Side-chain replacements in a minibinder against a GCN5 family acetyltransferase

The target is a GCN5 family acetyltransferase from Actinomycetes.

Target sequence: MRIRPGDGSDLDSIMALGDEAVAWMVSRGNTEQWGTLPWSANPARLERMRGILAEGDLWVAELDGEPVGVLIVSDKPDPHIPPAGEPEVYVRLLLTSRRHAGKKIGSQLLDKAVSVARERGVSLVRVDCYRGEDGELVGYYERNGYVKSETFMVKEWPGQVLTRRI

Starting binder sequence: SNVERLLELLEEFIKVGIVDMKDIRYIFSKFKEYLGREELINAYFNKVYKAKGKKEQLKYIKKFVDEVKKLL

Computed backbone of the complex, before any changes:
Amino acid sequence: MRIRPGDGSDLDSIMALGDEAVAWMVSRGNTEQWGTLPWSANPARLERMRGILAEGDLWVAELDGEPVGVLIVSDKPDPHIPPAGEPEVYVRLLLTSRRHAGKKIGSQLLDKAVSVARERGVSLVRVDCYRGEDGELVGYYERNGYVKSETFMVKEWPGQVLTRRI
Amino acid sequence: SNVERLLELLEEFIKVGIVDMKDIRYIFSKFKEYLGREELINAYFNKVYKAKGKKEQLKYIKKFVDEVKKLL
């Protein structure tokens, strides 16, 4: 597996991975996290992804030339999350292919986020995620060395912020 | 213009009929950036945020689009 820097030409791959993730979640009865609409059919989601991509640094995980995961990190969170009050690396997107489950693609991309923080002399990495599904995603980040901090709501969407001190 | 592009996005969003509040919050924040008019934009965002159900959310998004068009 290879992790490379990405750019705007990878946007279609980001949207394709989002489409795969929605389909997988829907197939398991989870319509609360990302709804039922494919990302590629959602103009507002595309515009938000363009903005996140313009604000951050994209890293692409590849297997045999196939994009199988993406990470976008930036120096600040989404607008609804208060800044940390110190320099930080914020994980704005972590998305992996279900076709390659069990290959630890997400953990390796999170290691890239830590590497970016070390390279910049930044000691804080933060992320937020969906808190539903009995905390499955929260548990995933905890197993990767993150510690729960505040919770939040976006209308009825429950969120959890997590932190990792480098 | 950037405002006209955002209006086209909201009109497409109305056609699709699915509302994700993180996406909508982002789009409204871009309207504030490009148009200003923060009181107007905040008032309509709050109506969408407090709306009960998709039908009411889309109603307020459509009203917002109509109001912005009057400013152009």

All structures and binding outcomes here are computed predictions, and none has been measured.

1. The starting binder is the first baseline. Y26R replaces a tyrosine on its second helix that lies against target E47, R48 and G51. Prediction places this mutant far below the baseline. No reliable bound arrangement emerges, so the new contacts are unknown. Arginine probably suffers both from losing the ring's packing surface and from bringing a positive charge beside target R48.

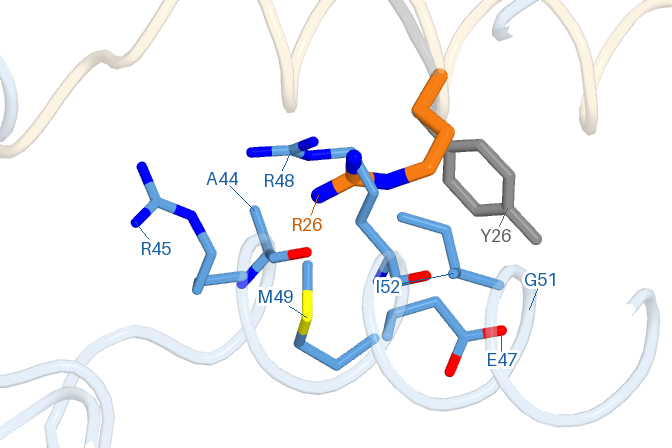
Y26R overlaid on the baseline pose near target E47, R48 and G51, with the old side chain gray, the new one orange and target residues blue. Dashes in these pictures mark polar contacts in a single prediction; the text follows the consensus of the predictions, so the two can differ.

2. E12F replaces a glutamate on the binder's first helix that rests on target P43. In this mutant, the modelled interaction is greatly weakened, and the binder cannot be placed with confidence. Aromatic rings often pack well on proline, so the old contact alone does not explain the loss. The position may need a charged or polar group.

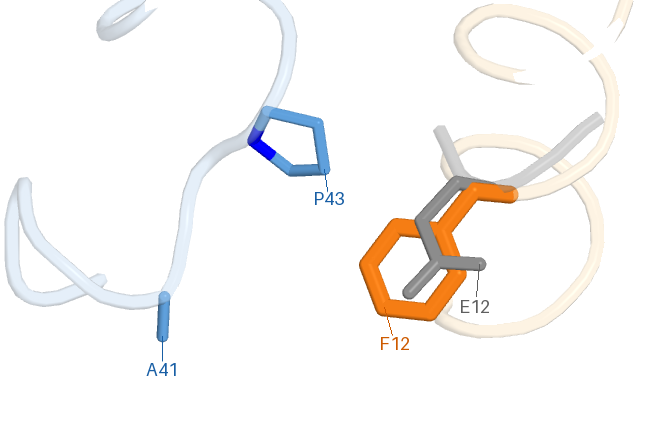
E12F overlaid on the baseline pose, with target A41 and P43.

3. E12M+V16I changes two residues of the first helix, which touch target P43 and L37 respectively. The predicted outcome is a large loss of affinity, with no dependable model of the complex. Methionine removes a charge and isoleucine adds bulk, but their effects cannot be separated in this mutant.

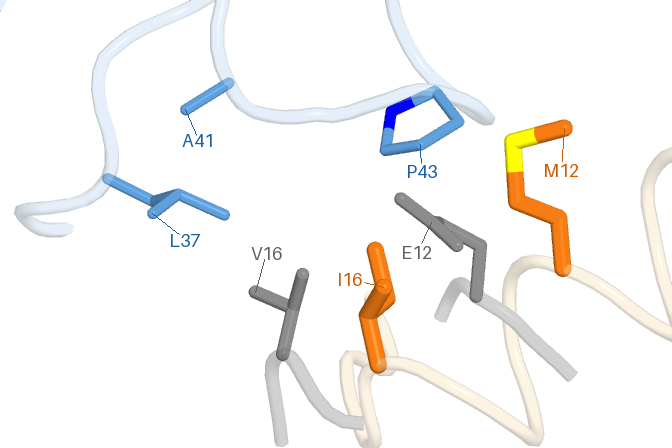
E12M+V16I, with target L37, A41 and P43.

4. Y49K replaces a tyrosine on the binder's third helix that packs against target V154 and K155 and makes two hydrogen bonds with K155, both involving backbone atoms. If we introduce it, we can expect much looser binding. The binder's placement becomes uncertain. A flexible lysine is probably a poor substitute for the rigid ring, and its charge may repel target K155.

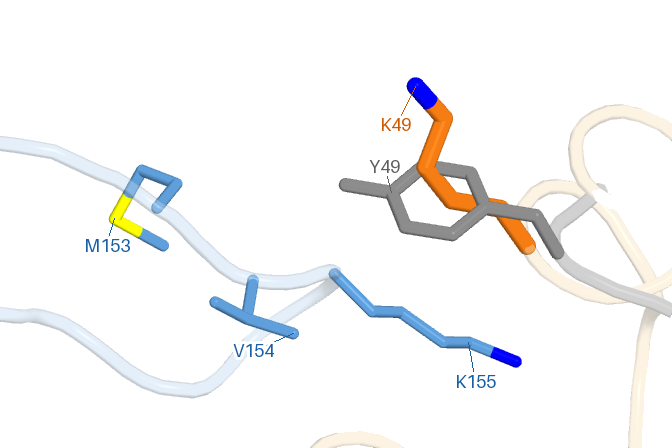
Y49K, with target M153, V154 and K155.

5. Y49K+K50N combines the same replacement with a change to the neighboring binder lysine, which only grazes target K155. Applied to the baseline, the pair is predicted to strongly disfavor binding. Again there is no trustworthy bound structure. Removing the adjacent positive charge does not rescue Y49K, which suggests that the problem goes beyond net charge.

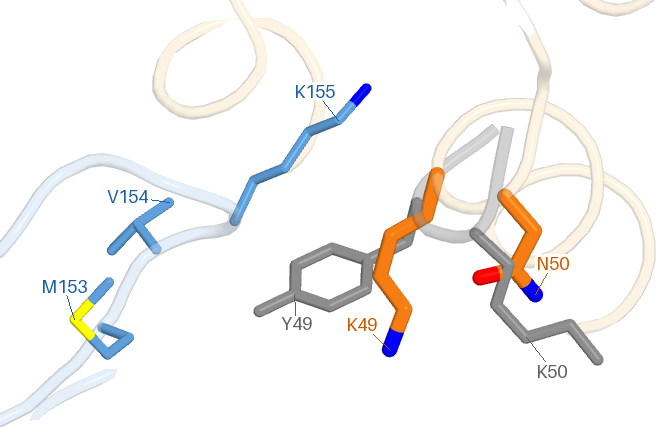
Y49K+K50N, with target M153, V154 and K155.

6. Y49V puts a small, uncharged side chain in place of the tyrosine lying on target V154 and K155. The calculation ranks it far below the baseline and yields no convincing complex. Since valine and lysine both fare badly, repulsion cannot be the whole explanation. The site more likely depends on tyrosine's reach, flat surface or hydrogen-bonding hydroxyl.

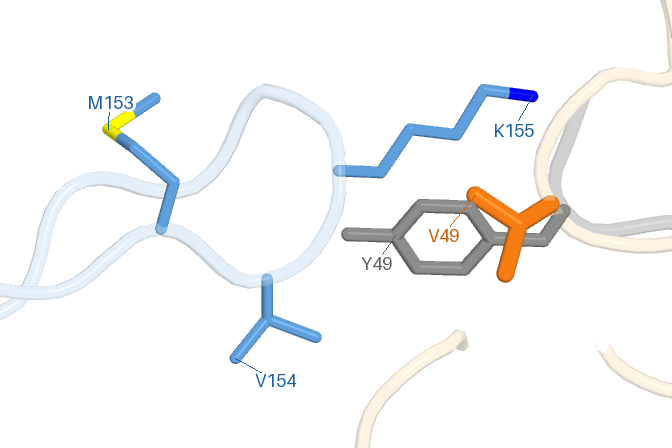
Y49V, with target M153, V154 and K155.

7. L9R+R25K replaces a first-helix leucine that touches target P43 and E47, and a second-helix arginine that lies against target H80. The predicted interaction is much weaker, and the new contacts cannot be assigned. One replacement adds a charge, while the other keeps a charge but alters its shape. This mutant alone cannot tell us which matters.

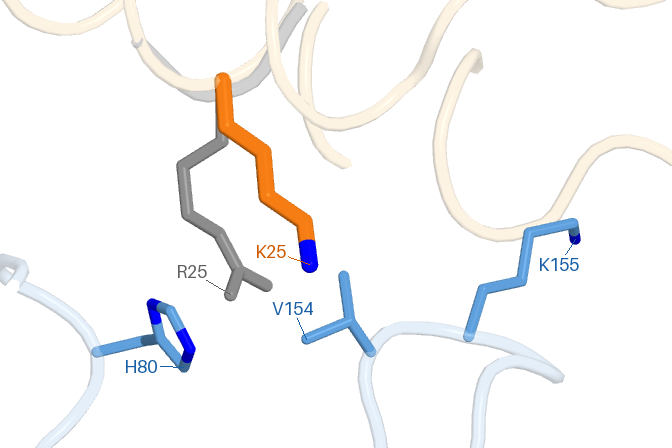
R25K overlaid on the baseline pose, with target H80, V154 and K155.

8. K22M+Y49K replaces the second-helix lysine that contacts target V154 and W157, together with the tyrosine beside target V154 and K155. The computed outcome is a loss of affinity, without a reliable bound pose. The loss is less severe than with Y49K alone. This hints that an uncharged, hydrophobic side chain at binder position 22 suits the target's valine and tryptophan.

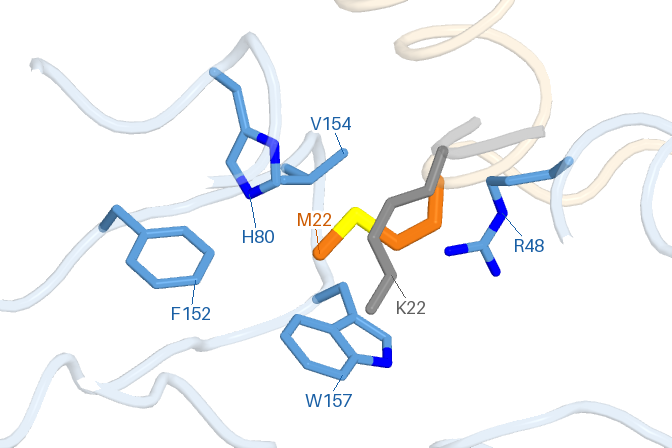
K22M, with target R48, H80, V154 and W157.

9. D20T+D23F replaces two binder aspartates. D20, on a short strand, forms a salt bridge with target R45. D23, on the second helix, pairs with target R45 and R48, hydrogen-bonds to N42 and touches A44. If we make both replacements, we can expect far looser binding. No well-defined complex is found. The likely cause is that the target's arginines lose their negative partners, though the cost cannot be divided between the two positions.

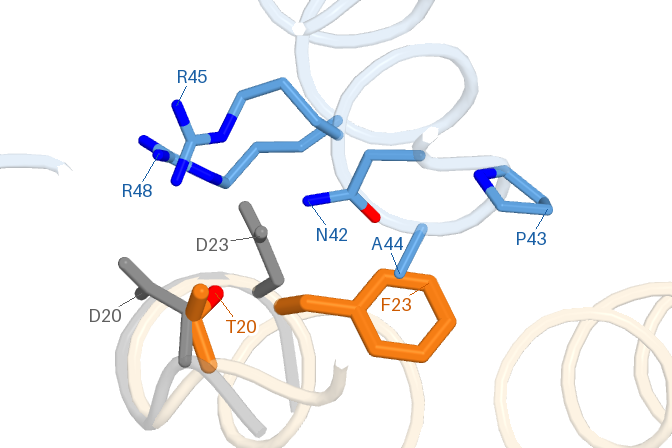
D20T+D23F overlaid on the baseline pose, with target N42, A44, R45 and R48.

10. I27K+Y49V replaces a second-helix isoleucine that rests against target E47, along with the tyrosine on target V154 and K155. Applied to the baseline, the pair heavily disfavors modelled binding and leaves the binder's position unresolved. Lysine could in principle pair with target E47, but it does not rescue Y49V. Because Y49V is so damaging by itself, we learn little about position 27.

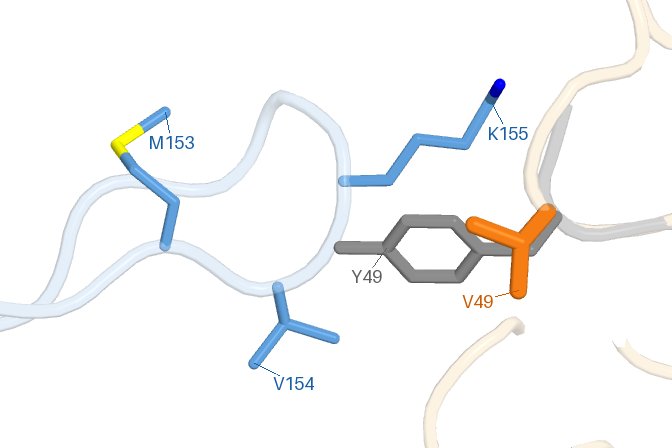
Y49V overlaid on the baseline pose, with target M153, V154 and K155.

11. L9R alone replaces the first-helix leucine that contacts target P43 and E47. Prediction places it far above the baseline, and it becomes the new baseline. Arginine keeps both contacts and adds a salt bridge to target E47, so it probably gains by packing with its aliphatic stem while pairing with its charged tip. Binder L6, V16 and K22 also gain contacts with target E47, P43 and H80 respectively. The comparison with mutant 7 now points to R25K as the harmful replacement there, perhaps because lysine lacks arginine's flat guanidinium group to lay against target H80.

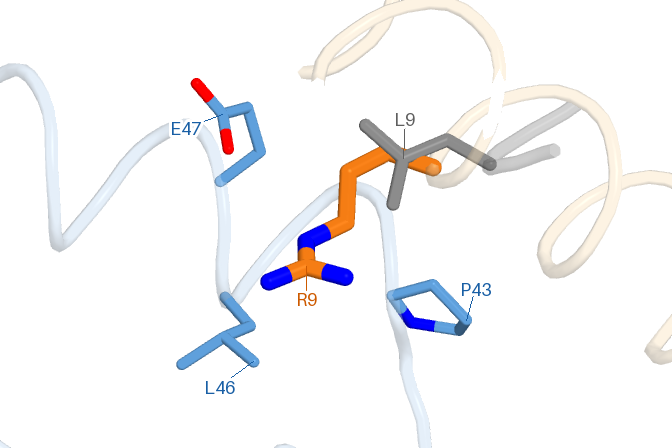
L9R, with target P43, L46 and E47.

12. F13V, made on the baseline carrying L9R, shrinks a first-helix residue that touches target A44. In this mutant, the computed interaction is greatly weakened. Valine still reaches A44, but binder K22 loses its contact with target H80, and binder R25 loses one with target P79. The cost may therefore come from a shift in how the second helix sits.

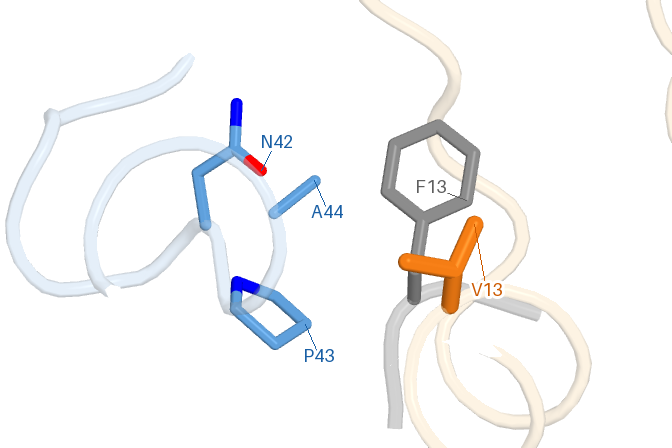
F13V, with target N42, P43 and A44.

13. E12M replaces the glutamate on target P43, this time without V16I. The predicted outcome is a large drop in affinity, and no credible bound structure remains. Methionine is thus damaging by itself, even with binder R9 present. Its length is similar to glutamate's, which suggests that the missing carboxylate matters more than size.

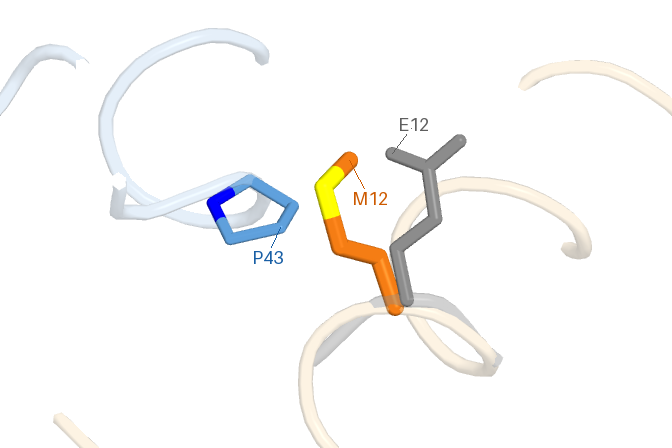
E12M overlaid on the baseline pose, with target P43.

14. E12I puts a branched hydrophobic residue in place of the same glutamate beside target P43. If we introduce it, the model gives much looser binding and cannot settle on a pose. Aromatic, flexible and branched hydrophobic side chains have now all fared badly here. Glutamate may help through solvation or longer-range electrostatics, but its contact with proline does not reveal the reason.

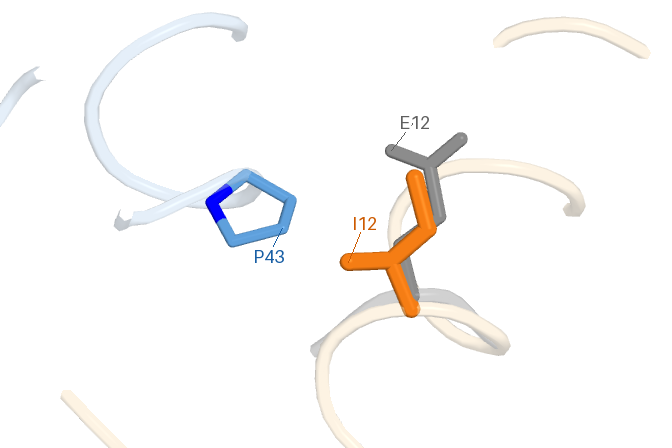
E12I overlaid on the baseline pose, with target P43.

15. A51G+Q57E changes a binder loop alanine whose backbone hydrogen-bonds to target K155, and a fourth-helix glutamine that scarcely reaches the same lysine. Applied to the baseline, the pair is predicted to favor binding, and both replacements are carried forward with L9R. Binder G51 keeps the hydrogen bond, E57 forms a salt bridge with target K155, and binder M21 gains a contact with target V154. The new charge pair is a plausible cause, although glycine may also let the loop settle more easily.

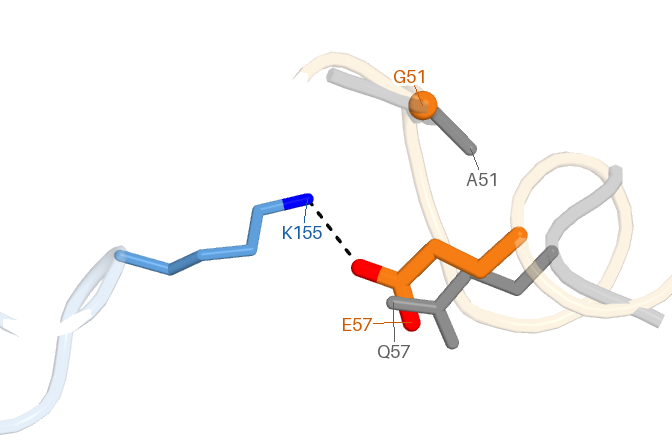
A51G+Q57E, with target K155.

16. R9L+E57Q restores the starting residues at two binder positions that now form salt bridges with target E47 and K155. The calculation puts this mutant far below the baseline. Leucine lies against target P43 and E47 and glutamine only brushes K155, so both bridges are gone. Binder V16 and Y26 also lose contacts with target L37 and E55 respectively. Removing R9 relieves a close approach to the like-charged target R50, but the two charge pairs together appear to be worth much more.

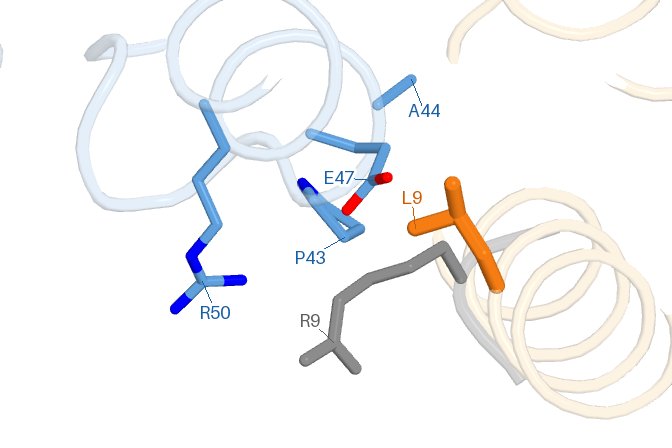
R9L, with target P43, A44, E47 and R50.

17. F13V+K22I replaces the phenylalanine on target A44 and the lysine that now touches target H80, V154 and W157. In this mutant, the predicted interaction is strengthened, and both replacements join the baseline. Binder V13 contacts target P43 and A44, while I22 keeps the lysine's partners and adds target R48. Binder R9 regains target P43 and moves clear of R50, although binder V16 leaves target L37 and binder E33 approaches the like-charged target E55. Since F13V was harmful on an earlier baseline, K22I is the likelier source of the gain, plausibly by fitting a partly hydrophobic site without putting a positive charge near target R48. It is not tested alone, however, and the two replacements may cooperate.

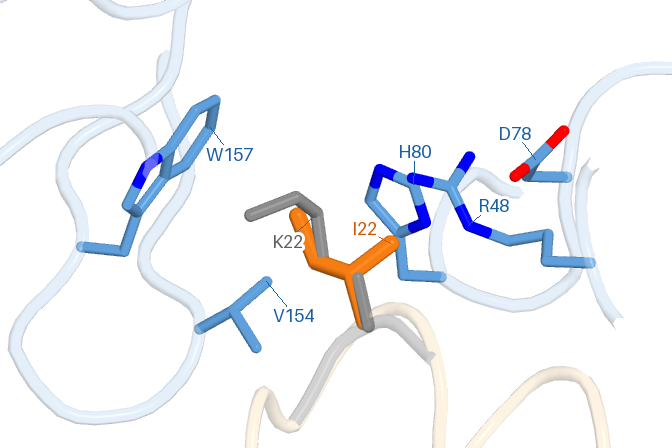
K22I, with target R48, H80, V154 and W157.

18. Y49K is made on this updated baseline, where the tyrosine still packs against target K155 and hydrogen-bonds with it. The predicted outcome is a large loss of affinity, so the tyrosine stays. As in mutant 4, no reliable complex is obtained. The gains elsewhere apparently cannot make up for this residue.

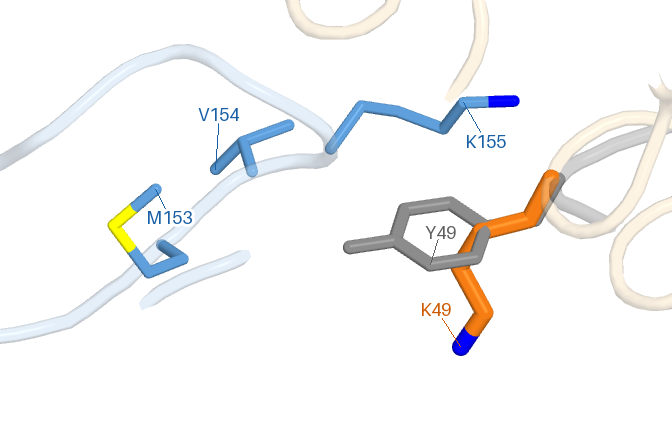
Y49K overlaid on the baseline pose, with target M153, V154 and K155.

The best design overall is mutant 17, which carries L9R+F13V+K22I+A51G+Q57E. Its interface is modelled with confidence, and its predicted binding is far better than that of the starting binder.

Final binder sequence: SNVERLLERLEEVIKVGIVDMIDIRYIFSKFKEYLGREELINAYFNKVYKGKGKKEELKYIKKFVDEVKKLL

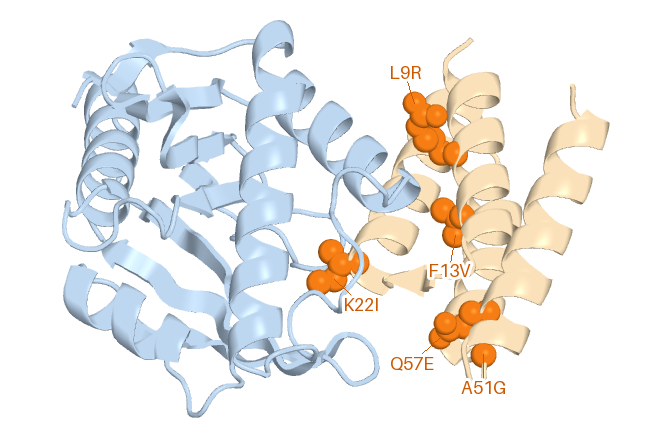
The whole final complex, with the target pale blue, the binder pale orange and the side chains that differ from the start shown as orange spheres.

Against this target, the predictions favor a binder that meets charged side chains with opposite charges. Binder R9 pairs with target E47, as does binder R5. Aspartates at binder positions 20 and 23 together engage target R45 and R48, and a glutamate at 57 pairs with target K155. At binder position 22, facing target H80, V154 and W157, a hydrophobic side chain appears preferable to lysine.

The predictions also favor keeping two binder tyrosines: Y26, which in the final model lies along the target helix from R48 to E55 and hydrogen-bonds to E55, and Y49, which holds target K155. Binder position 12 is best left as glutamate, and position 25 as arginine against target P79 and H80. The changes to avoid are hydrophobic residues at 12, lysine at 25, arginine at 26, lysine or valine at 49, and the joint removal of the charges at 20 and 23 or at 9 and 57. Glycine at 51 is supported only alongside E57, and valine at 13 only alongside I22.